# Recognition of an acidic helical surface on a HEPN domain

A surface crowded with carboxylates poses a chemical problem for an antibody. Charged groups are well solvated, so a binder that covers them must make up for the water it displaces while also fitting the nonpolar side chains in between. The site in this study, on a HEPN domain-containing protein from Archaea, mixed glutamates and aspartates with tyrosines, leucines and a methionine, spread over helices and a short loop.

Target sequence: MDTSDIKLREVYILRDLSEYFRLREMLNEILSSYNVKSSLEILKKIERGELPEHPTYEDYLEAKSLEEDLKLLRESLKKQFEELI

Starting antibody Fv: VH: QVQLVQSGAEVKKPGASVKVSCKASGYTLTDRGIHWVRQAPGQRLEWMGWIHPRSGRTKYSQKFQGRVTITRDTSASTAYMELSSLRSEDTAVYYCAGYPVDDSSAFGFAYWGQGTLVTVSS VL: DIQMTQSPSTLSASVGDRVTITCRASQSISNYLAWYQQKPGKAPKLLIYDASSLESGVPSRFSGSGSGTEFTLTISSLQPDDFATYYCQQVKEAPFTFGQGTKVEIK

Here is the predicted structure of the unmutated complex.
């Protein structure tokens, strides 16, 4: 792997890391607005009758999507770092 | 009264793209979001993706990831679905769908567009 | 992805019959299940949401039951308007997958 390939990999890692922090901030904004620590807790509040189903359900789905995307991005970043070794 | 009105039927060649519109009346795109579902002849309904109402972020089925783009123009009350790199297997009726707008506690799709037939043939 | 399996694929019945359609999820979806009716050339119509709640304007002969992984749609007395294809859909998490459908045909 030559120098230009290494620099290209570094650019992709920095881009993905920036995206990770952006998504984490978006997730934290949703979770804090419901005073919860996970998307599942939003859904439980609906089930207990503490919140109306709409728009809370849509926020639950977005938070769950962000959790899934963050998990995948975290796994991808780990793999990218391992390939540099 | 909620209406979802879709653009008309389209005939495409393999490798082309198609963009289907869904104009919403009585349905606020920033309150509920829009889902896209397709149905190939004789096949099951297949969820493609949706646009989240608050952020406008999209979630796509993995099957269509990389080929589908869902957007909206909130000032025109219109959602769009674009599918690229079309193949004959993409011949289907494409629907937009939405959640109830009243105080009902429904998680299902209460409102559907009339469907848009996209035919992909060489 | 959560797989949804319907049975039967096709069902022949007469007006007045009690019809039962089942839907099985590959993992628990609690009560996050919807049922739709679809006629040829038409968009699906929501019948049941939350596994057992009847959508406004849907006749009371339709009912849904179940939770977790197994669900049923029942038509207590089949009417001529009920000959259609029925789909279940899980609405717990994306991708919001549908069953393969059950076609209810006149005997």
């Amino acid at each position: 792997m030559d120098t230009s390939d290494i620099k290209l990999r570094e650019v992709y890692i920095l881009r993905d890391l920036s995206e990770y922090f952006r998504l984490r901030e978006m997730l934290n904004e949703i979770l804090s607005s419901y005073n919860v620590k996970s998307s599942l807790e939003i859904l439980k509040k609906i089930e207990r009758g503490e919140l109306p189903e709409h728009p809370t359900y849509e926020d639950y789905l977005e938070a769950k999507s962000l959790e899934e995307d963050l998990k995948l991005l975290r796994e991808s970043l780990k793999k990218q770092f391992e390939e540099l070794i | 009264q909620v209406q979802l009105v879709q653009s008309g039927a389209e005939v495409k060649k393999p490798g082309a793209s198609v963009k289907v519109s869904c104009k919403a009346s009585g349905y606020t795109l920033t309150d509920r979001g829009i889902h896209w579902v397709r149905q190939a002849p004789g096949q099951r309904l297949e969820w493609m993706g949706w646009i989240h109402p608050r952020s406008g972020r999209t979630k796509y089925s993995q099957k269509f990831q990389g080929r589908v783009t869902i957007t909206r123009d909130t000032s025109a009350s219109t959602a769009y679905m674009e599918l690229s790199s079309l193949r004959s297997e993409d011949t289907a009726v494409y629907y937009c769908a939405g959640y109830p707008v009243d105080d009902s506690s429904a998680f299902g799709f209460a409102y559907w567009g009339q469907g848009t037939l996209v035919t992909v043939s060489s | 992805d959560i797989q949804m399996t319907q049975s039967p694929s096709t069902l022949s019945a007469s007006v007045g019959d009690r019809v039962t359609i089942t839907c099985r999820a590959s993992q628990s979806i609690s009560n996050y299940l919807a049922w739709y009716q679809q006629k040829p050339g038409k968009a699906p119509k929501l019948l049941i949401y939350d596994a057992s709640s009847l959508e406004s304007g849907v006749p009371s002969r339709f009912s849904g039951s179940g939770s977790g992984t197994e669900f049923t749609l029942t038509i207590s007395s089949l009417q001529p308007d009920d000959f259609a294809t029925y789909y279940c859909q899980q609405v717990k998490e994306a991708p919001f997958t549908f069953g393969q459908g059950t076609k209810v045909e006149i005997k």

The structures, like every effect on binding described here, came from a model that predicts complexes and assesses their interfaces, and none was measured. Residues are numbered sequentially along each chain, without an antibody numbering scheme. Each step applied one or two replacements to the best design so far.

## The helical face and the loops around it

Step 1 combined heavy-chain R57H/A106Y. The arginine had rested against target M26 and L66 and formed a salt bridge with D69, while the alanine had made a backbone hydrogen bond to target H54. The pair ranked worse than the starting design and was dropped. The model could not place either new residue reliably, so the contacts offered no explanation.

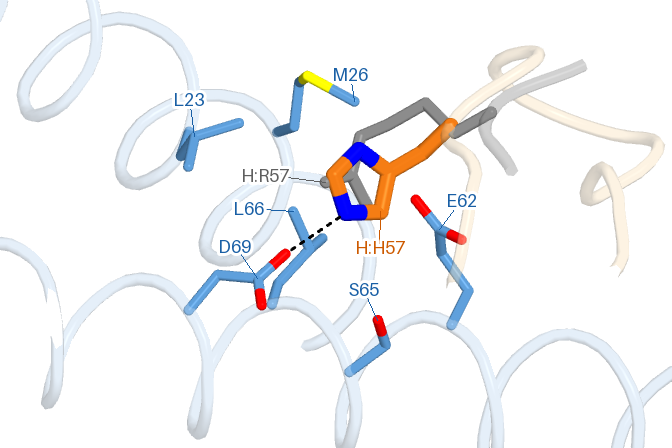
Heavy-chain R57H, with the old side chain in gray, the new one in orange, and target residues including M26, L66 and D69 in blue. Here and below, any dashes link polar atoms that lie close in one sampled model; the description keeps to bonds found in a majority of the models.

Step 2 made the light-chain replacement K92L in CDR-L3, where the lysine had only grazed target Y57, Y60 and L61. It was predicted to strengthen binding and was carried forward. Position 92 now formed a backbone hydrogen bond to target Y60. A leucine side chain cannot supply that bond itself, so it probably helped the loop settle against a nonpolar patch where a charge was less welcome.

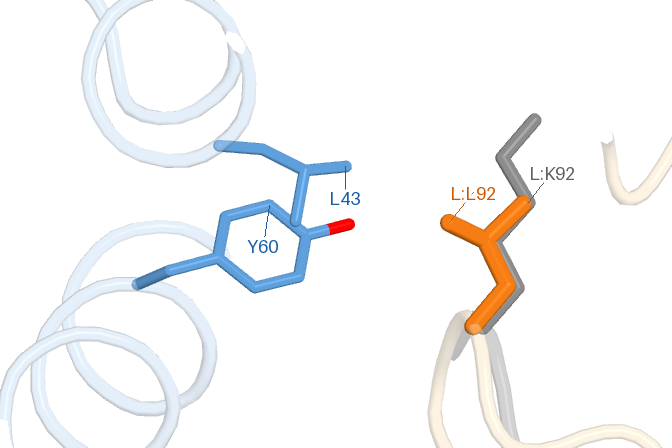
Light-chain K92L with target L43 and Y60.

Step 3 paired heavy-chain S55T with light-chain F96W. The serine had hydrogen-bonded to target E62, and the phenylalanine had lain against target L61. The result was inferior by the score and was set aside. Tryptophan reached target Y57 as well as L61, but threonine hardly met E62, and heavy-chain R57 and K59 lost their salt bridges to target D69 and E68. New hydrogen bonds elsewhere apparently did not compensate, although neither replacement could be blamed alone.

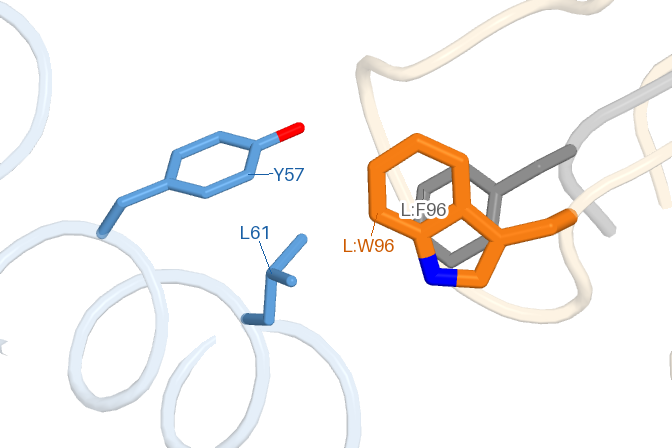
Light-chain F96W with target Y57 and L61.

## Around target H54, Y57 and E58

In step 4, heavy-chain R32L replaced a CDR-H1 arginine that had leaned on target H54. The design ranked worse, and arginine stayed. Leucine found no lasting contact with the target. Heavy-chain Y99 gained a hydrogen bond to target E58 but lost its packing against target Y57. Leucine was probably too short to reach H54, and it also lacked a positive charge to complement this acidic region.

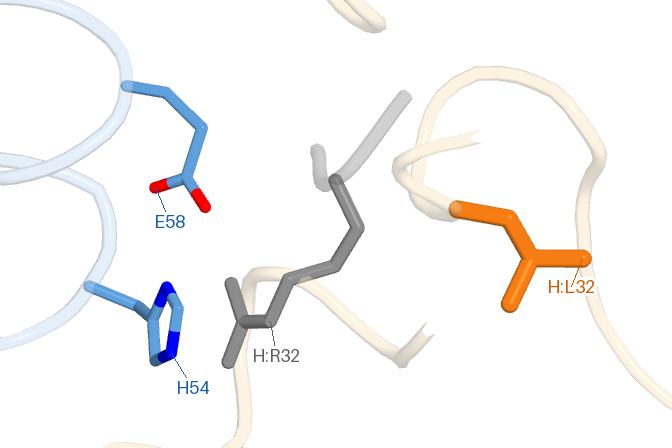
Heavy-chain R32L with target H54 and E58.

Step 5 introduced heavy-chain D103E/A106S in CDR-H3. The aspartate had made no consistent target contact, and the alanine had a backbone hydrogen bond to target H54. This design ranked better, so both replacements joined light-chain K92L in the best design so far. E103 still lacked a regular partner, and S106 kept the same backbone bond. These contacts did not explain the gain or show which replacement produced it.

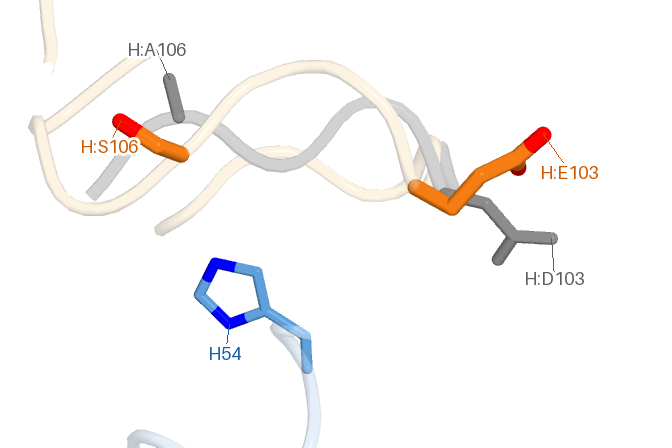
Heavy-chain D103E/A106S with target H54.

Step 6 tested light-chain V91F at a CDR-L3 position that had a backbone hydrogen bond to target Y57. The replacement was predicted to weaken binding and was not kept. The bond survived, but the ring added no packing, and heavy-chain R32 and Y99 lost, respectively, a salt bridge and a packing contact with target E58. The extra bulk may have disturbed the neighbouring heavy-chain loops.

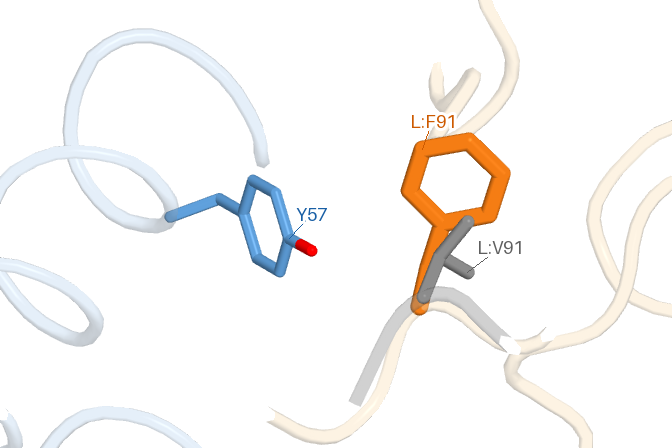
Light-chain V91F beside target Y57.

Step 7 enlarged a CDR-H3 ring through heavy-chain F107W. The phenylalanine had packed against target E53 and Y57. Tryptophan was inferior by the score and was discarded. It nevertheless kept both contacts, reached target L43 and I46, and hydrogen-bonded to E53. Meanwhile, heavy-chain H52 lost its packing and backbone hydrogen bond with target E58. Making room for the larger ring may therefore have cost more elsewhere than it gained locally.

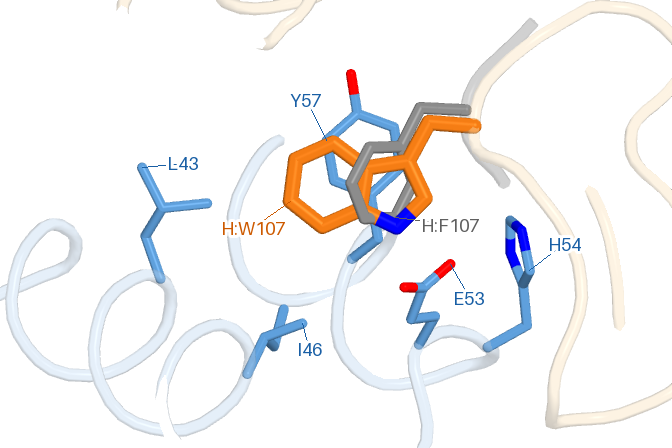
Heavy-chain F107W among target L43, I46, E53, H54 and Y57.

Step 8 combined heavy-chain R32S/Y99L. In the best design so far, the arginine touched target H54 and formed a salt bridge with E58, while the CDR-H3 tyrosine lay across target H54, Y57 and E58. The combination ranked worse and went no further. Serine merely brushed E58, and leucine retained only Y57 and E58. Both positions had thus let go of H54, a plausible cause of the decline, though their shares could not be separated.

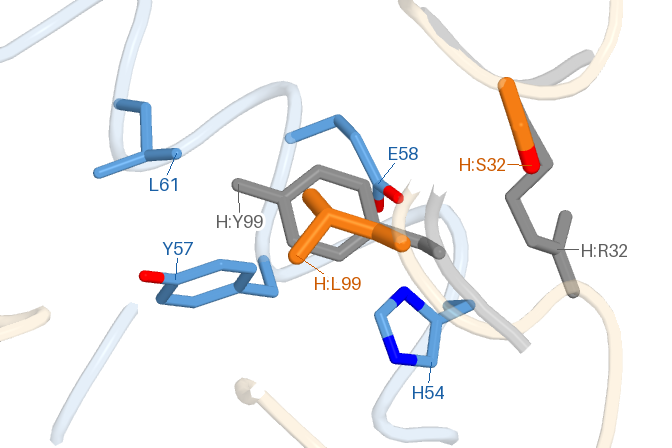
Heavy-chain R32S/Y99L with target H54, Y57, E58 and L61.

In step 9, heavy-chain R32M put a flexible, neutral side chain in place of the same arginine, the partner of target H54 and E58. Weaker binding was predicted, and arginine was retained. Methionine held no stable target contact, and heavy-chain Y99 again traded packing on target Y57 for a hydrogen bond to E58. The resemblance to the leucine variant suggested that a nonpolar chain could not stand in for the guanidinium group.

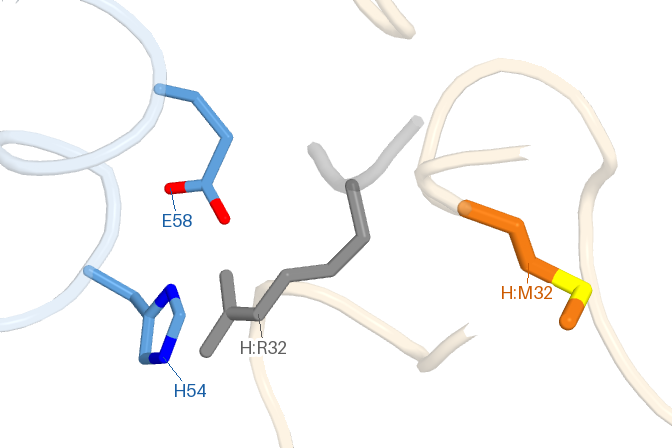
Heavy-chain R32M with target H54 and E58.

## The light-chain edge

Step 10 returned to the starting residue with light-chain L92K, at the position whose leucine had a backbone hydrogen bond to target Y60. The reversal ranked worse, so leucine remained. The bond disappeared, and lysine once more only skimmed target Y57, Y60 and L61. This mirrored step 2 and supported the idea that the side chain influenced how closely the loop could approach.

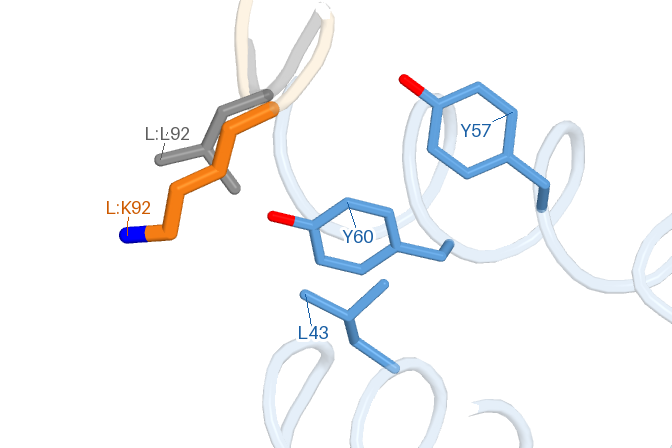
Light-chain L92K with target L43, Y57 and Y60.

Step 11 made the light-chain replacement Y32N in CDR-L1. The tyrosine had packed against target L43 and E47 and hydrogen-bonded to E47. The change was predicted to weaken binding and was rejected. Asparagine scarcely reached E47, and heavy-chain H52 also lost its hold on target E58. Although an amide can donate hydrogen bonds, this one probably lacked the reach and broad nonpolar face of the tyrosine.

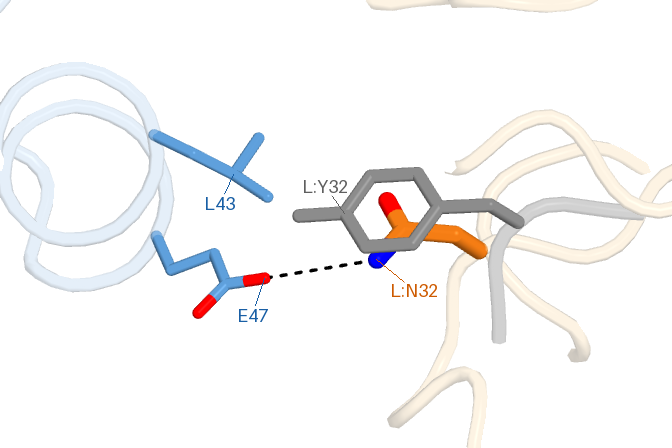
Light-chain Y32N with target L43 and E47.

## The carboxylates facing CDR-H2 and CDR-H3

Step 12 placed heavy-chain H52K in CDR-H2. The histidine had fitted against target E58 and E62, hydrogen-bonding to the backbone of E58 and to E62. The design ranked far worse, and histidine was kept. Lysine preserved only the packing on E62, and the salt bridge from heavy-chain R32 to target E58 was lost. A positive charge might seem suited to these glutamates, but the compact shape and directed hydrogen bonds of the imidazole appeared to matter more.

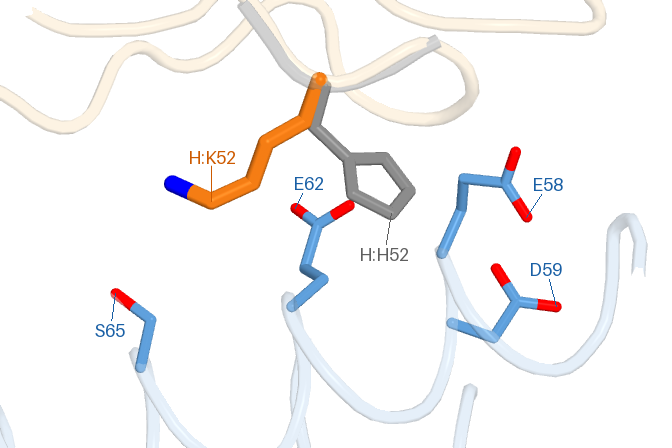
Heavy-chain H52K with target E58, D59, E62 and S65.

In step 13, heavy-chain F107H exchanged the phenyl ring that lay against target E53 and Y57 for a smaller, polar one. By the score it was inferior, and it was not adopted. Histidine still met target Y57, but hydrogen-bonded to E53 instead of packing on it, and heavy-chain R32 lost its salt bridge to target E58. Together with the tryptophan result, this suggested that a nonpolar ring of matching size was worth more here than an added hydrogen bond.

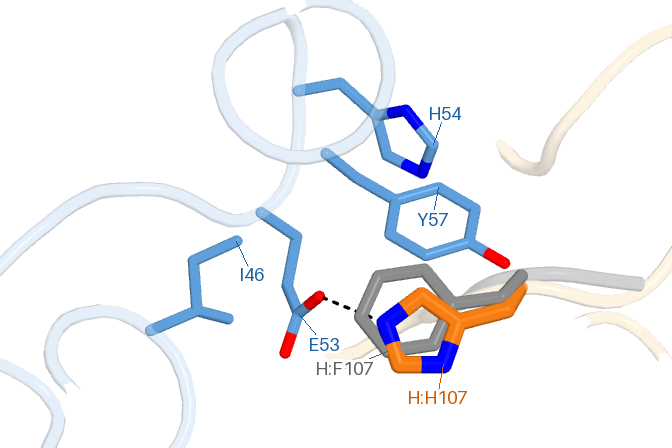
Heavy-chain F107H with target I46, E53, H54 and Y57.

Step 14 tried heavy-chain S106D, where serine had a backbone hydrogen bond to target H54. Aspartate was predicted to weaken binding, leaving serine in place. The backbone bond persisted, while the salt bridge between heavy-chain R32 and target E58 did not. An additional carboxylate was probably unfavorable near the loop carrying target E53, although no direct charge clash appeared.

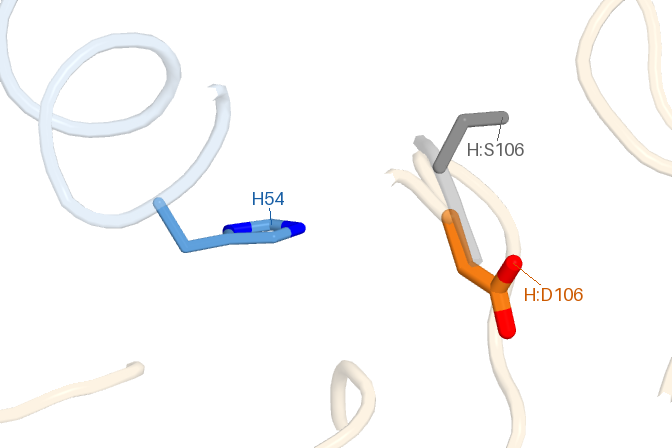
Heavy-chain S106D beside target H54.

Step 15 introduced heavy-chain Y99R, replacing the ring that spanned target H54, Y57 and E58. The design ranked about the same, and the best design so far kept its tyrosine. Arginine packed against target Y57 and formed a salt bridge with E58, while heavy-chain R32 lost its own bridge to that glutamate. The backbone bond of heavy-chain S106 moved from target H54 to E53. Gains and losses seemed to cancel, with one arginine taking over the partner of another.

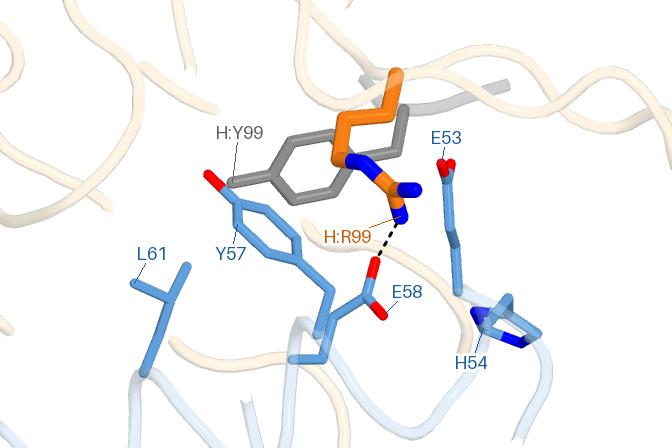
Heavy-chain Y99R with target E53, H54, Y57, E58 and L61.

Step 16 joined heavy-chain S104R to light-chain L92I. The serine had made only glancing contact with target E53, and the leucine had its backbone hydrogen bond to target Y60. The pair ranked worse and was abandoned. Arginine found no regular partner, isoleucine preserved the Y60 bond, and heavy-chain R32 lost its bridge to target E58. Either the unpaired arginine or the branching of isoleucine near the backbone could have been responsible.

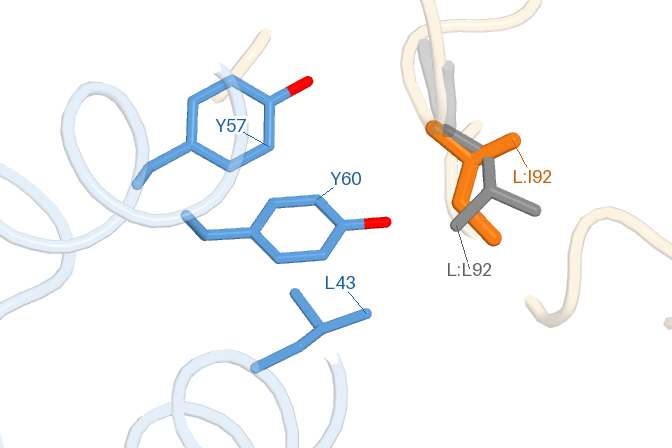
Light-chain L92I with target L43, Y57 and Y60.

## The patch at target M26 and L66

Step 17 made the heavy-chain replacement R57Y in CDR-H2. The arginine had covered target M26 and L66 and formed salt bridges with E62 and D69, while lying close to the like charge of target R22. Tyrosine was superior by the score and was carried forward. Its ring packed against target M26, E62, S65 and L66.

Nearby, heavy-chain G33 gained a backbone hydrogen bond to target E58, and heavy-chain H52 exchanged its bond to the E58 backbone for one to target D59. Heavy-chain R32 and R54 lost their salt bridges. Broad packing and relief from repulsion, together with this rearrangement, probably outweighed the missing ion pairs, which often contribute little when exposed to water.

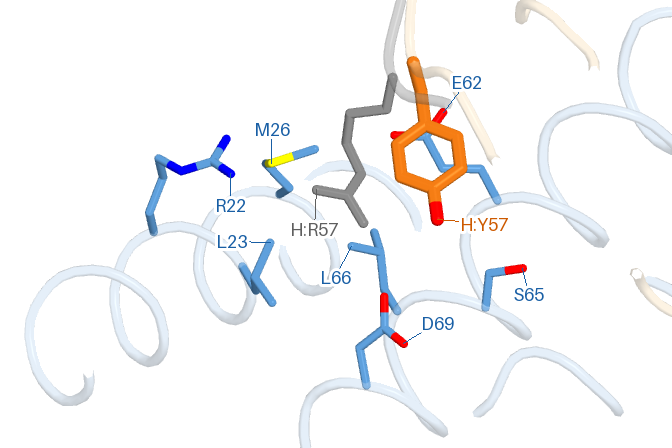
Heavy-chain R57Y with target residues including R22, M26, E62, S65, L66 and D69.

In step 18, heavy-chain Y57T shortened the side chain that had spread over target M26, E62, S65 and L66. It was predicted to weaken binding greatly, and tyrosine stayed. Threonine touched and hydrogen-bonded to E62 but reached none of the other residues. A local polar bond apparently could not make up for uncovering the methionine and leucine.

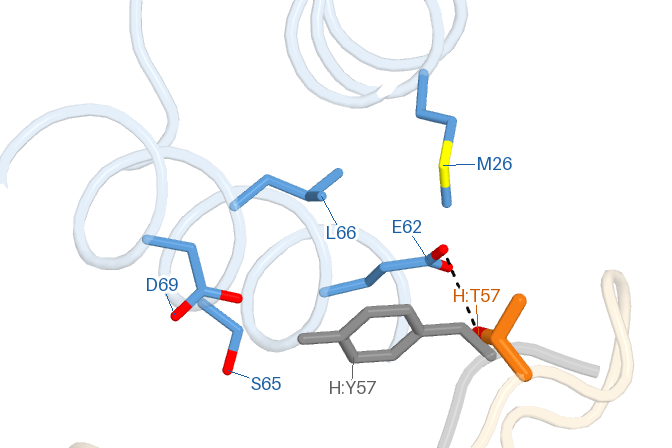
Heavy-chain Y57T with target M26, E62, S65, L66 and D69.

## The interface as a whole

The best design overall was that of step 17, carrying heavy-chain R57Y/D103E/A106S and light-chain K92L. It ranked far better than the starting antibody, and its interface was predicted with confidence.

Final sequence: VH: QVQLVQSGAEVKKPGASVKVSCKASGYTLTDRGIHWVRQAPGQRLEWMGWIHPRSGYTKYSQKFQGRVTITRDTSASTAYMELSSLRSEDTAVYYCAGYPVDESSSFGFAYWGQGTLVTVSS VL: DIQMTQSPSTLSASVGDRVTITCRASQSISNYLAWYQQKPGKAPKLLIYDASSLESGVPSRFSGSGSGTEFTLTISSLQPDDFATYYCQQVLEAPFTFGQGTKVEIK

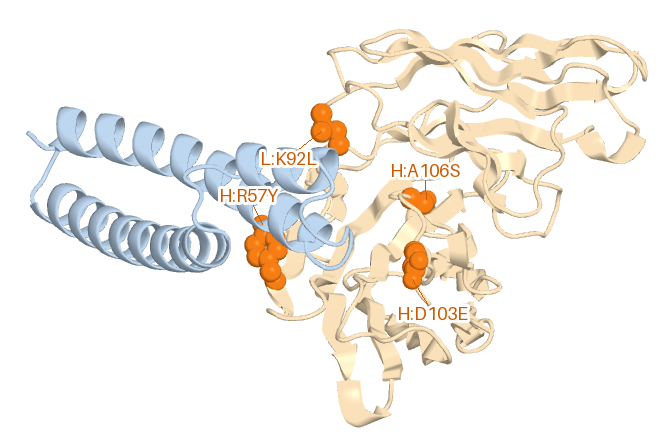
The whole final complex, with the target in pale blue, the binder in pale orange and the side chains that differ from the start as orange spheres.

On this target, the predictions favored rings of well-matched size set among directed hydrogen bonds. In the heavy chain, they favored tyrosine at 57 over target M26 and L66, histidine at 52 among target E58, D59 and E62, and phenylalanine at 107 against target E53 and Y57. Arginine was preferred at heavy-chain 32, beside target H54, while heavy-chain 99 accepted either tyrosine or arginine. Heavy-chain E103 and S106 were supported only as a pair.

In the light chain, the predictions favored tyrosine at 32 to reach target L43 and E47, and leucine over lysine at 92, next to target Y60. Light-chain F96 and heavy-chain W50 covered target L61, and heavy-chain S55 bonded to target E62, although none of these was tested alone.

The computed rankings argued against extra bulk at light-chain 91 or heavy-chain 107, small side chains at heavy-chain 57 or light-chain 32, aspartate at heavy-chain 106, and especially lysine at heavy-chain 52. Despite the acidity of the site, no step that added a positive charge ranked better. The predictions favored a binder that covered the nonpolar patches and met the carboxylates with well-placed, often neutral, hydrogen-bond donors.